The target is the alanyl-tRNA synthetase class IIc N-terminal domain-containing protein from Actinomyces.

Target sequence: MNAKDLPPTDLLYNDDPYAAECEASVIAASGDDLVLDRTVFYPEGGGQAADSGTLNGIPVHRLERVTISERSTPEGIPIPLESTVVHTVPDHGLVAGDRAHLVLDWERSRSPAAGLTCGA

Starting minibinder sequence: QTRKEKFKLFEELMEKAKDEFPELGLDPEEFNTKYKKKFRRVFISFLHENPKYFKKFTAKEFVKMFKIVKENQ

All structures and binding effects here were computed, so experiments might tell a different story.

## Variant 1: Lys6 and Arg41

The binder received Lys6→Arg in helix 1 and Arg41→Tyr in helix 2. Lys6 had hydrogen-bonded to target Tyr42, while Arg41 had formed salt bridges with target Asp10 and Asp15. The pair was predicted to be neutral, and the starting design remained the running best. Arg6 bonded to target Gln48, and Tyr41 to the target backbone at Thr9 and Leu11, perhaps offsetting the lost charge pairs.

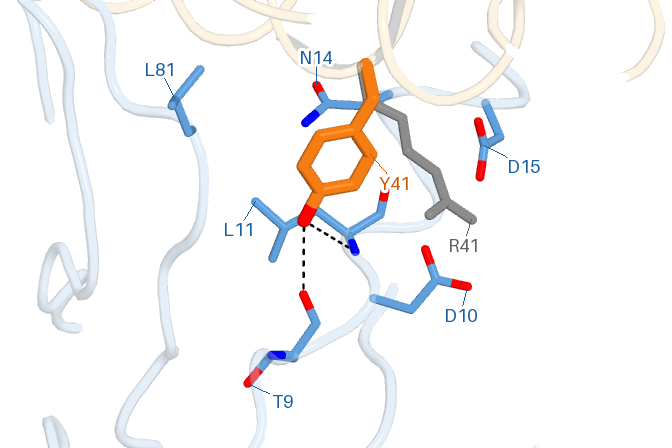
Arg41→Tyr near target Asp10, Leu11 and Asp15, with the old side chain gray, the new one orange and target residues blue. Here and below, any dashes link polar atoms that lie close in one sampled model; the description keeps to bonds found in a majority of the models.

## Variant 2: Lys38, Ile44 and Phe46

Lys38→Tyr, Ile44→Val and Phe46→Trp all fell in helix 2. Lys38 had grazed target Leu81, Ile44 had rested on target Asn14, and Phe46 had covered the target's hydrophobic Ile77, Ile79 and Pro80. The combination was predicted to be deleterious. No reliable binding geometry emerged, though tryptophan may have been too bulky or valine too short.

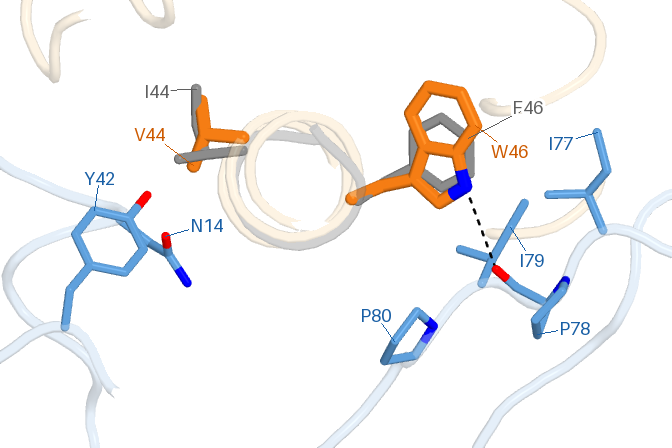
Phe46→Trp and Ile44→Val with target Asn14, Ile77, Ile79 and Pro80.

## Variant 3: Arg40 and Phe46

Arg40→Val removed a side chain that had only brushed target Asn14 and Asp15, and Phe46→Tyr added a hydroxyl to the ring on the hydrophobic patch. The predicted effect was strongly deleterious, and the binder could not be placed with confidence. Burying a hydroxyl could have been costly, as could putting valine in a helix.

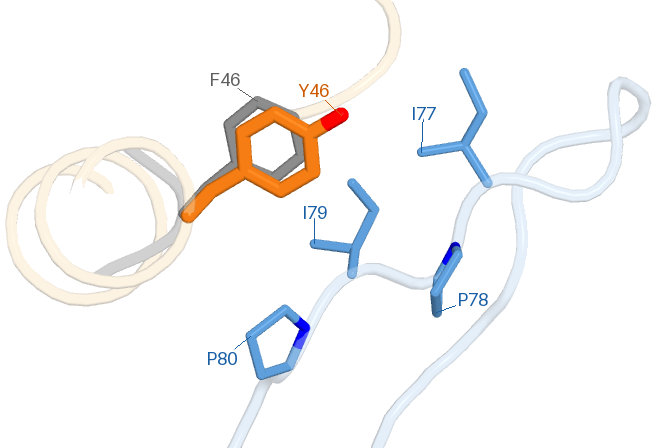
Phe46→Tyr beside target Ile77 through Pro80.

## Variant 4: Arg41 and Val42

Arg41→Lys altered the binder's link to target Asp10 and Asp15, while Val42→Leu enlarged a residue lying against target Leu81. Together they were predicted to be deleterious. With no trustworthy model of the complex, neither change could be singled out.

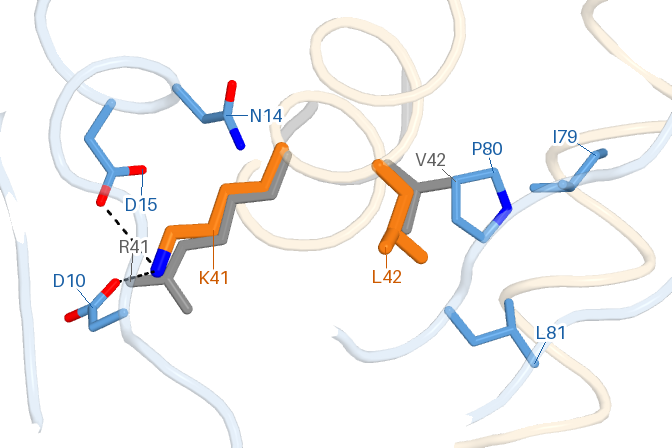
Arg41→Lys and Val42→Leu with target Asp10, Asp15 and Leu81.

## Variant 5: Lys4

Lys4→Leu replaced a helix 1 residue that had scarcely reached target Pro17 and Tyr18. It was predicted to be neutral. Leucine did settle against both rings, but extra nonpolar contact there apparently mattered little.

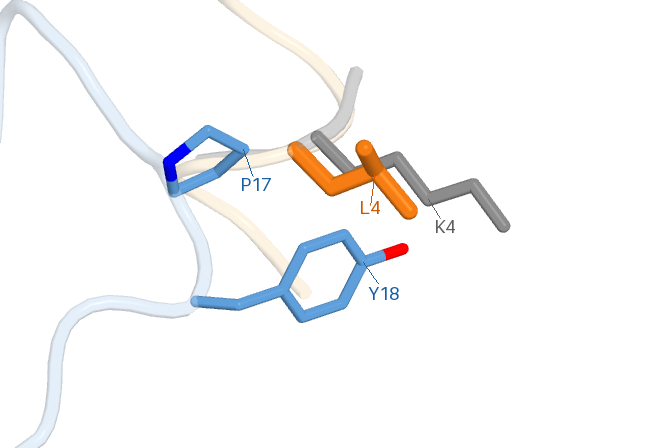
Lys4→Leu next to target Pro17 and Tyr18.

## Variant 6: Lys6 and Phe7

Lys6→Ile came with Phe7→Ala. The lysine had bonded to target Tyr42, and the phenylalanine had lain along the target from Tyr13 to Pro17. This variant was predicted to be deleterious, and its placement was uncertain. Losing the ring's broad surface was a plausible cause, although the missing lysine amine could also have contributed.

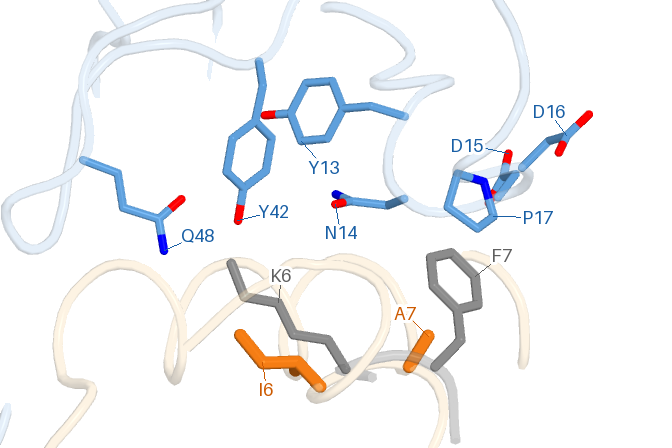
Phe7→Ala and Lys6→Ile with target Tyr13 through Pro17 and Tyr42.

## Variant 7: Lys64

Lys64→Glu reversed the charge of a helix 3 residue that had formed a salt bridge with target Glu75. The change was predicted to be beneficial and became part of the running best. Glu64 merely skimmed target Pro74, so the contacts did not explain the gain. Evidently a modelled salt bridge was not always worth keeping.

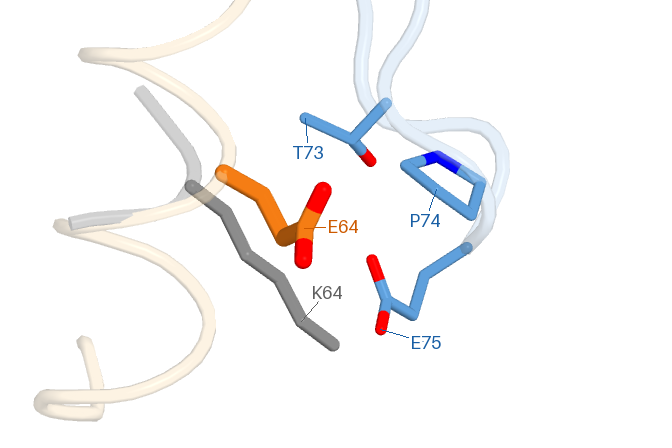
Lys64→Glu near target Thr73, Pro74 and Glu75.

## Variant 8: Phe46 and Glu61

On the Glu64 background, Phe46→Asp and Glu61→Lys changed residues that had both leaned on target Ile77, with Phe46 also covering target Ile79 and Pro80. The pair was predicted to be strongly deleterious. No dependable complex was obtained. A carboxylate probably suited that nonpolar patch poorly, though the charge reversal may have added to the cost.

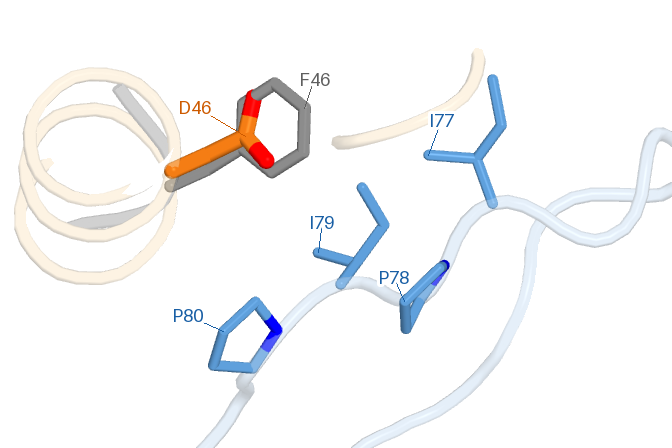
Phe46→Asp with target Ile77, Ile79 and Pro80.

## Variant 9: Phe7, Ser45 and Ile68

Phe7→Met, Ser45→Leu and Ile68→Glu put a change in each helix. Phe7 had spanned target Asn14 to Pro17, Ser45 had bonded to target Asn14, and Ile68 had touched target Arg71, Thr73 and Leu81. The set was predicted to be deleterious. Leu45 reached target Leu11, Tyr42, Arg65 and Pro80, and Glu68 paired with target Arg71, but Met7 retained only target Pro17. Losses around target Asn14 may have outweighed the gains.

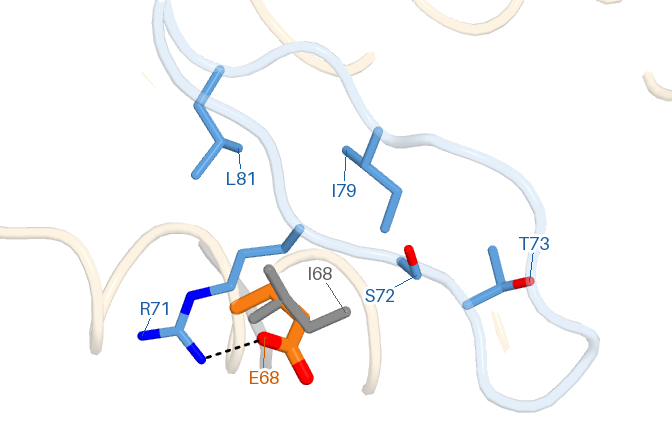
Ile68→Glu among target Arg71, Thr73, Ile79 and Leu81.

## Variant 10: Arg40 and Glu49

Arg40→Glu changed a residue at the fringe of target Asn14, and Glu49→Ile replaced a salt-bridge partner of target Arg65. The predicted effect was neutral. Glu40 made no lasting contact, while Ile49 lay against target Arg65 and Pro80, possibly trading charge pairing for comparable packing.

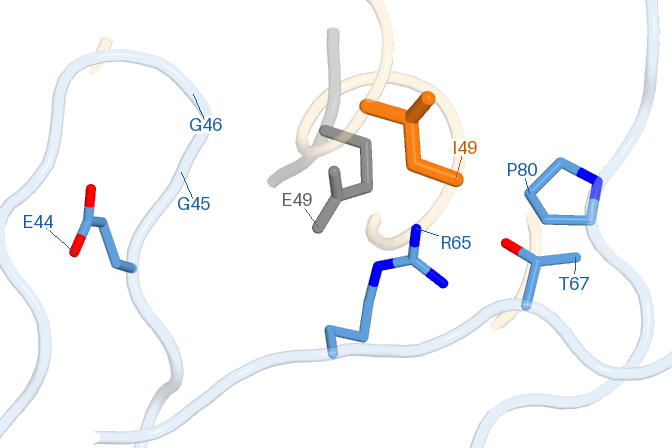
Glu49→Ile near target Arg65, Thr67 and Pro80.

## Variant 11: Phe7 and Asn72

Phe7→Thr replaced the ring along target Asn14 to Pro17, and Asn72→Gln lengthened a helix 3 residue bonded to target Arg71. They were predicted to be deleterious. Thr7 had no stable partner, and Gln72 kept only its contact with target Leu81. Either loss could have been responsible.

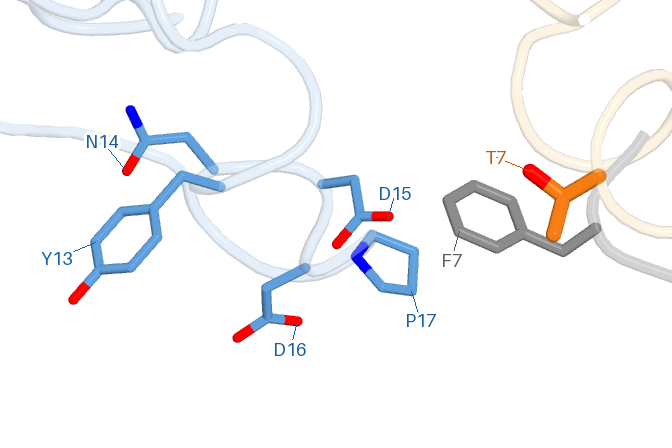
Phe7→Thr alongside target Tyr13 through Pro17.

## Variant 12: Phe46, Glu61 and Asn72

This variant combined Phe46→Asp, Glu61→Ala and Asn72→Phe. Phe46 and Glu61 had shared the patch around target Ile77, and Asn72 had met target Arg71 and Leu81. It was predicted to be deleterious, with no convincing bound arrangement. Aspartate facing a hydrophobic surface was again a suspect, though never tested alone.

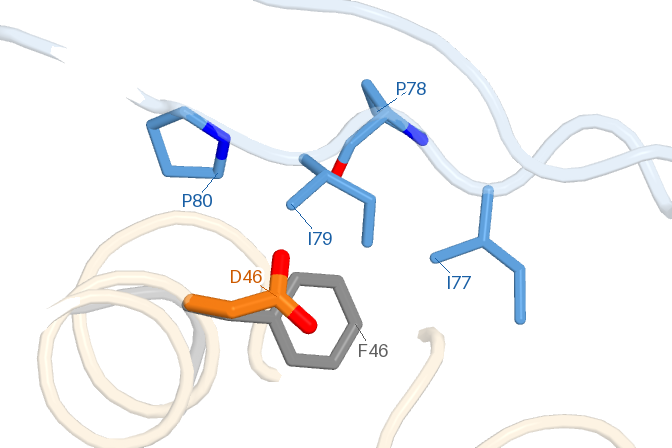
Phe46→Asp and the target strand from Ile77 to Pro80.

## Variant 13: Arg3, Phe7 and Val42

Arg3→Phe, Phe7→Trp and Val42→Ala came together. Arg3 had formed a salt bridge with target Asp51, Phe7 had covered target Asn14 to Pro17, and Val42 had abutted target Leu81. The result was predicted to be deleterious. The binding geometry was unresolved, leaving lost charge pairing, crowding and reduced packing all possible.

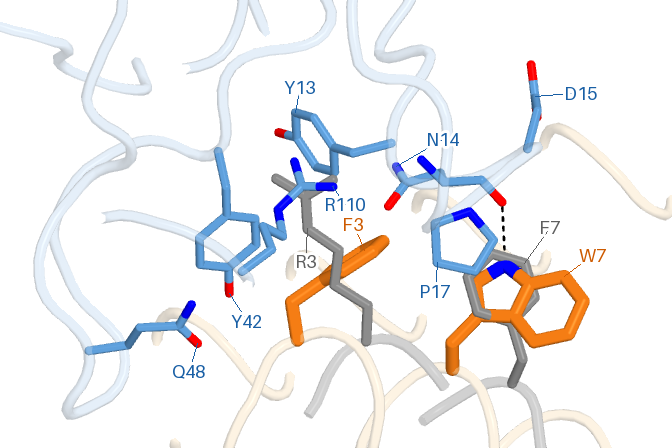
Arg3→Phe and Phe7→Trp with target Asn14, Pro17 and Tyr42.

## Variant 14: Arg41

Arg41→Gln alone removed a positive charge that had engaged target Asp10 and Asp15. It was predicted to be neutral and was not kept. Glutamine hydrogen-bonded to both aspartates and the backbone of target Leu11, while binder Lys37 paired with target Asp10. These replacements probably compensated for the arginine.

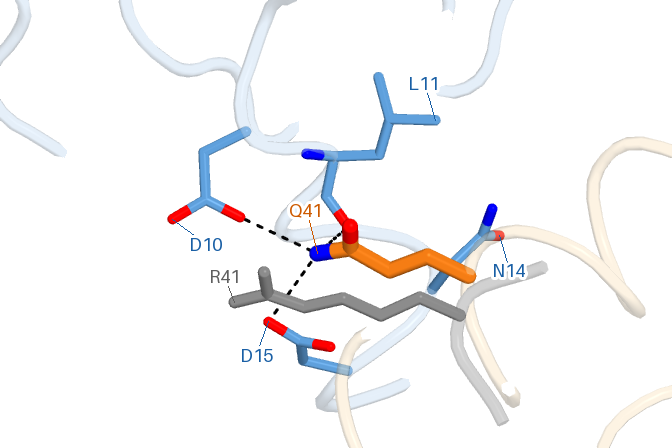
Arg41→Gln among target Asp10, Leu11, Asn14 and Asp15.

## Variant 15: Glu49, Lys60 and Glu64

The changes were Glu49→Ala, Lys60→Gln and Glu64→Asn. Glu49 had paired with target Arg65, Lys60 had lacked a consistent partner, and Glu64 had grazed target Pro74. Overall they were predicted to be neutral. Ala49 gave up the salt bridge, but binder His48 gained contacts with target Gly46 and Arg65, and Asn64 bonded to target Glu75, perhaps balancing the loss.

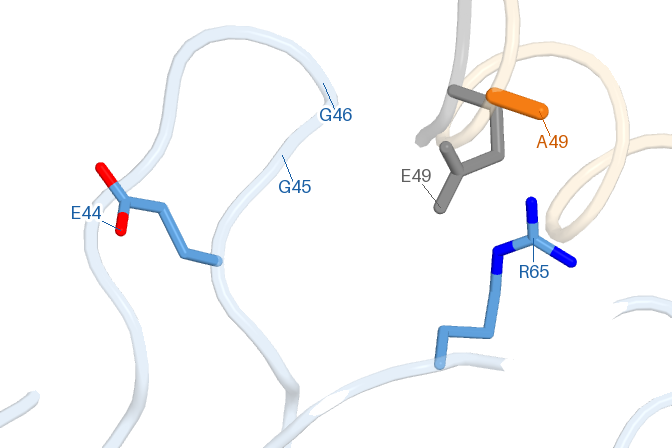
Glu49→Ala near target Gly46 and Arg65.

## Variant 16: Arg41 and Ile44

Arg41→Gln returned with Ile44→Leu. Both old residues had rested on target Asn14, with Arg41 also bridging target Asp10 and Asp15. The pair was predicted to be strongly beneficial, and both entered the running best. Gln41 made the same contacts as in variant 14, so the gain pointed to Leu44, alone or in concert with glutamine. Leucine still touched only target Asn14. Its different branching may have fitted better or favored the helix, but the contacts did not settle this.

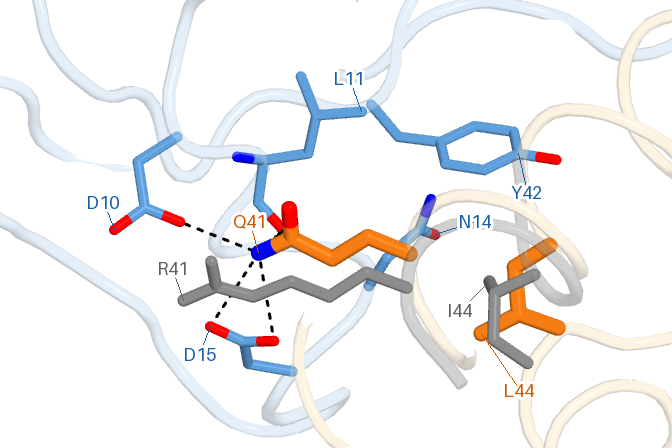
Arg41→Gln and Ile44→Leu with target Asp10, Asn14 and Asp15.

## Variant 17: Lys37, Gln41 and Phe57

Lys37→Arg and Gln41→Ser in helix 2 accompanied Phe57→Leu in a loop. Lys37 and Gln41 had both engaged target Asp10 and Asp15, while Phe57 had just reached target Ile77. The variant was predicted to be beneficial, and all three changes were carried forward. Arg37 preserved the salt bridges, Ser41 bonded to target Asn14, and Leu57 stayed peripheral. Arginine and serine may have shared this polar surface well, but no change was isolated.

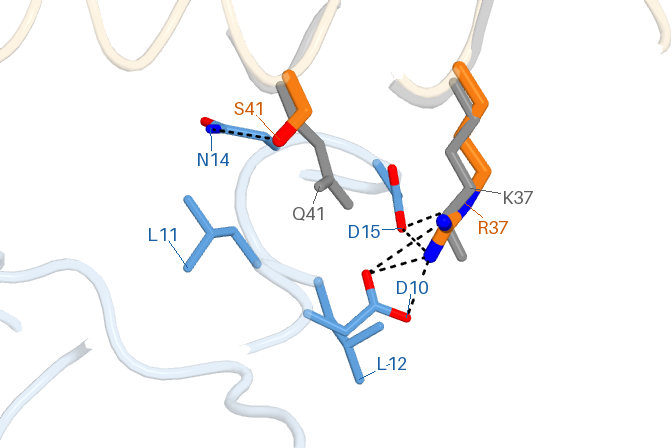
Gln41→Ser and Lys37→Arg beside target Asp10, Asn14 and Asp15.

## Variant 18: Ser41 and Ser45

Ser41→Gln and Ser45→Thr enlarged serines that had each hydrogen-bonded to target Asn14. Their predicted effect was neutral, leaving the running best in place. Gln41 regained its bonds to target Asp10 and Asp15, and Thr45 kept the bond to target Asn14 while reaching target Pro80. Both positions seemed to tolerate these alternative hydrogen-bonding groups.

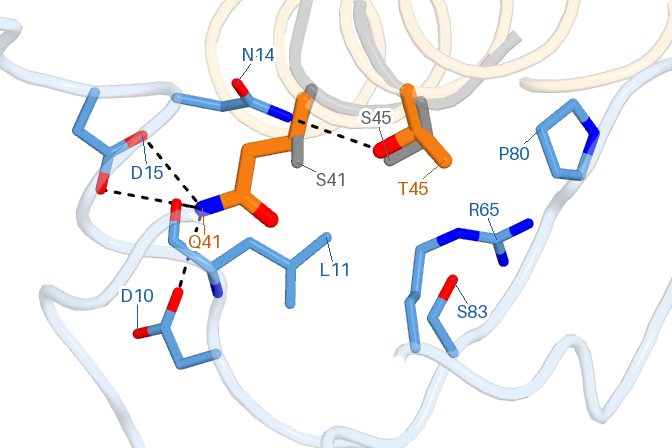
Ser45→Thr and Ser41→Gln with target Asp10, Asn14, Arg65 and Pro80.

## The overall best

Variant 17 was the overall best, predicted to be far better than the starting design. It carried Lys37→Arg, Arg41→Ser, Ile44→Leu, Phe57→Leu and Lys64→Glu.

Final sequence: QTRKEKFKLFEELMEKAKDEFPELGLDPEEFNTKYKRKFRSVFLSFLHENPKYFKKLTAKEFVEMFKIVKENQ

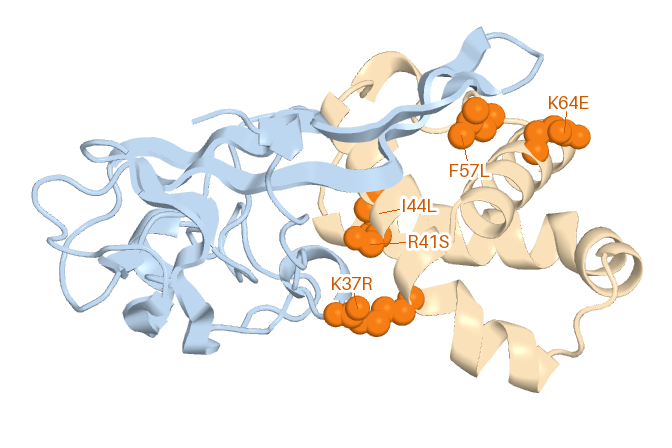
The final complex, with the target pale blue, the binder pale orange and side chains that differ from the start as orange spheres.

The predictions favored a binder whose helix 2 served two different surfaces. Toward the target's polar Asp10, Asn14 and Asp15, they favored a positive residue at 37, hydrogen-bonding side chains at 41 and 45, and leucine at 44, the change most closely tied to the largest gain. Toward the hydrophobic strand from target Ile77 to Leu81, they favored keeping binder Phe46 and Val42.

Elsewhere, the modelled interface placed binder Phe7 against target Asn14, Asp15 and Pro17, and binder Arg3 against target Asp51. Binder His48, never varied, nestled against target Tyr42 to Gly46. Glutamate was preferred to lysine at binder position 64, while positions 4 and 49 appeared tolerant.

The predictions argued most consistently against replacing binder Phe7 or Phe46, whether with smaller, more polar or larger side chains. Every such variant fared worse, although each also carried other changes.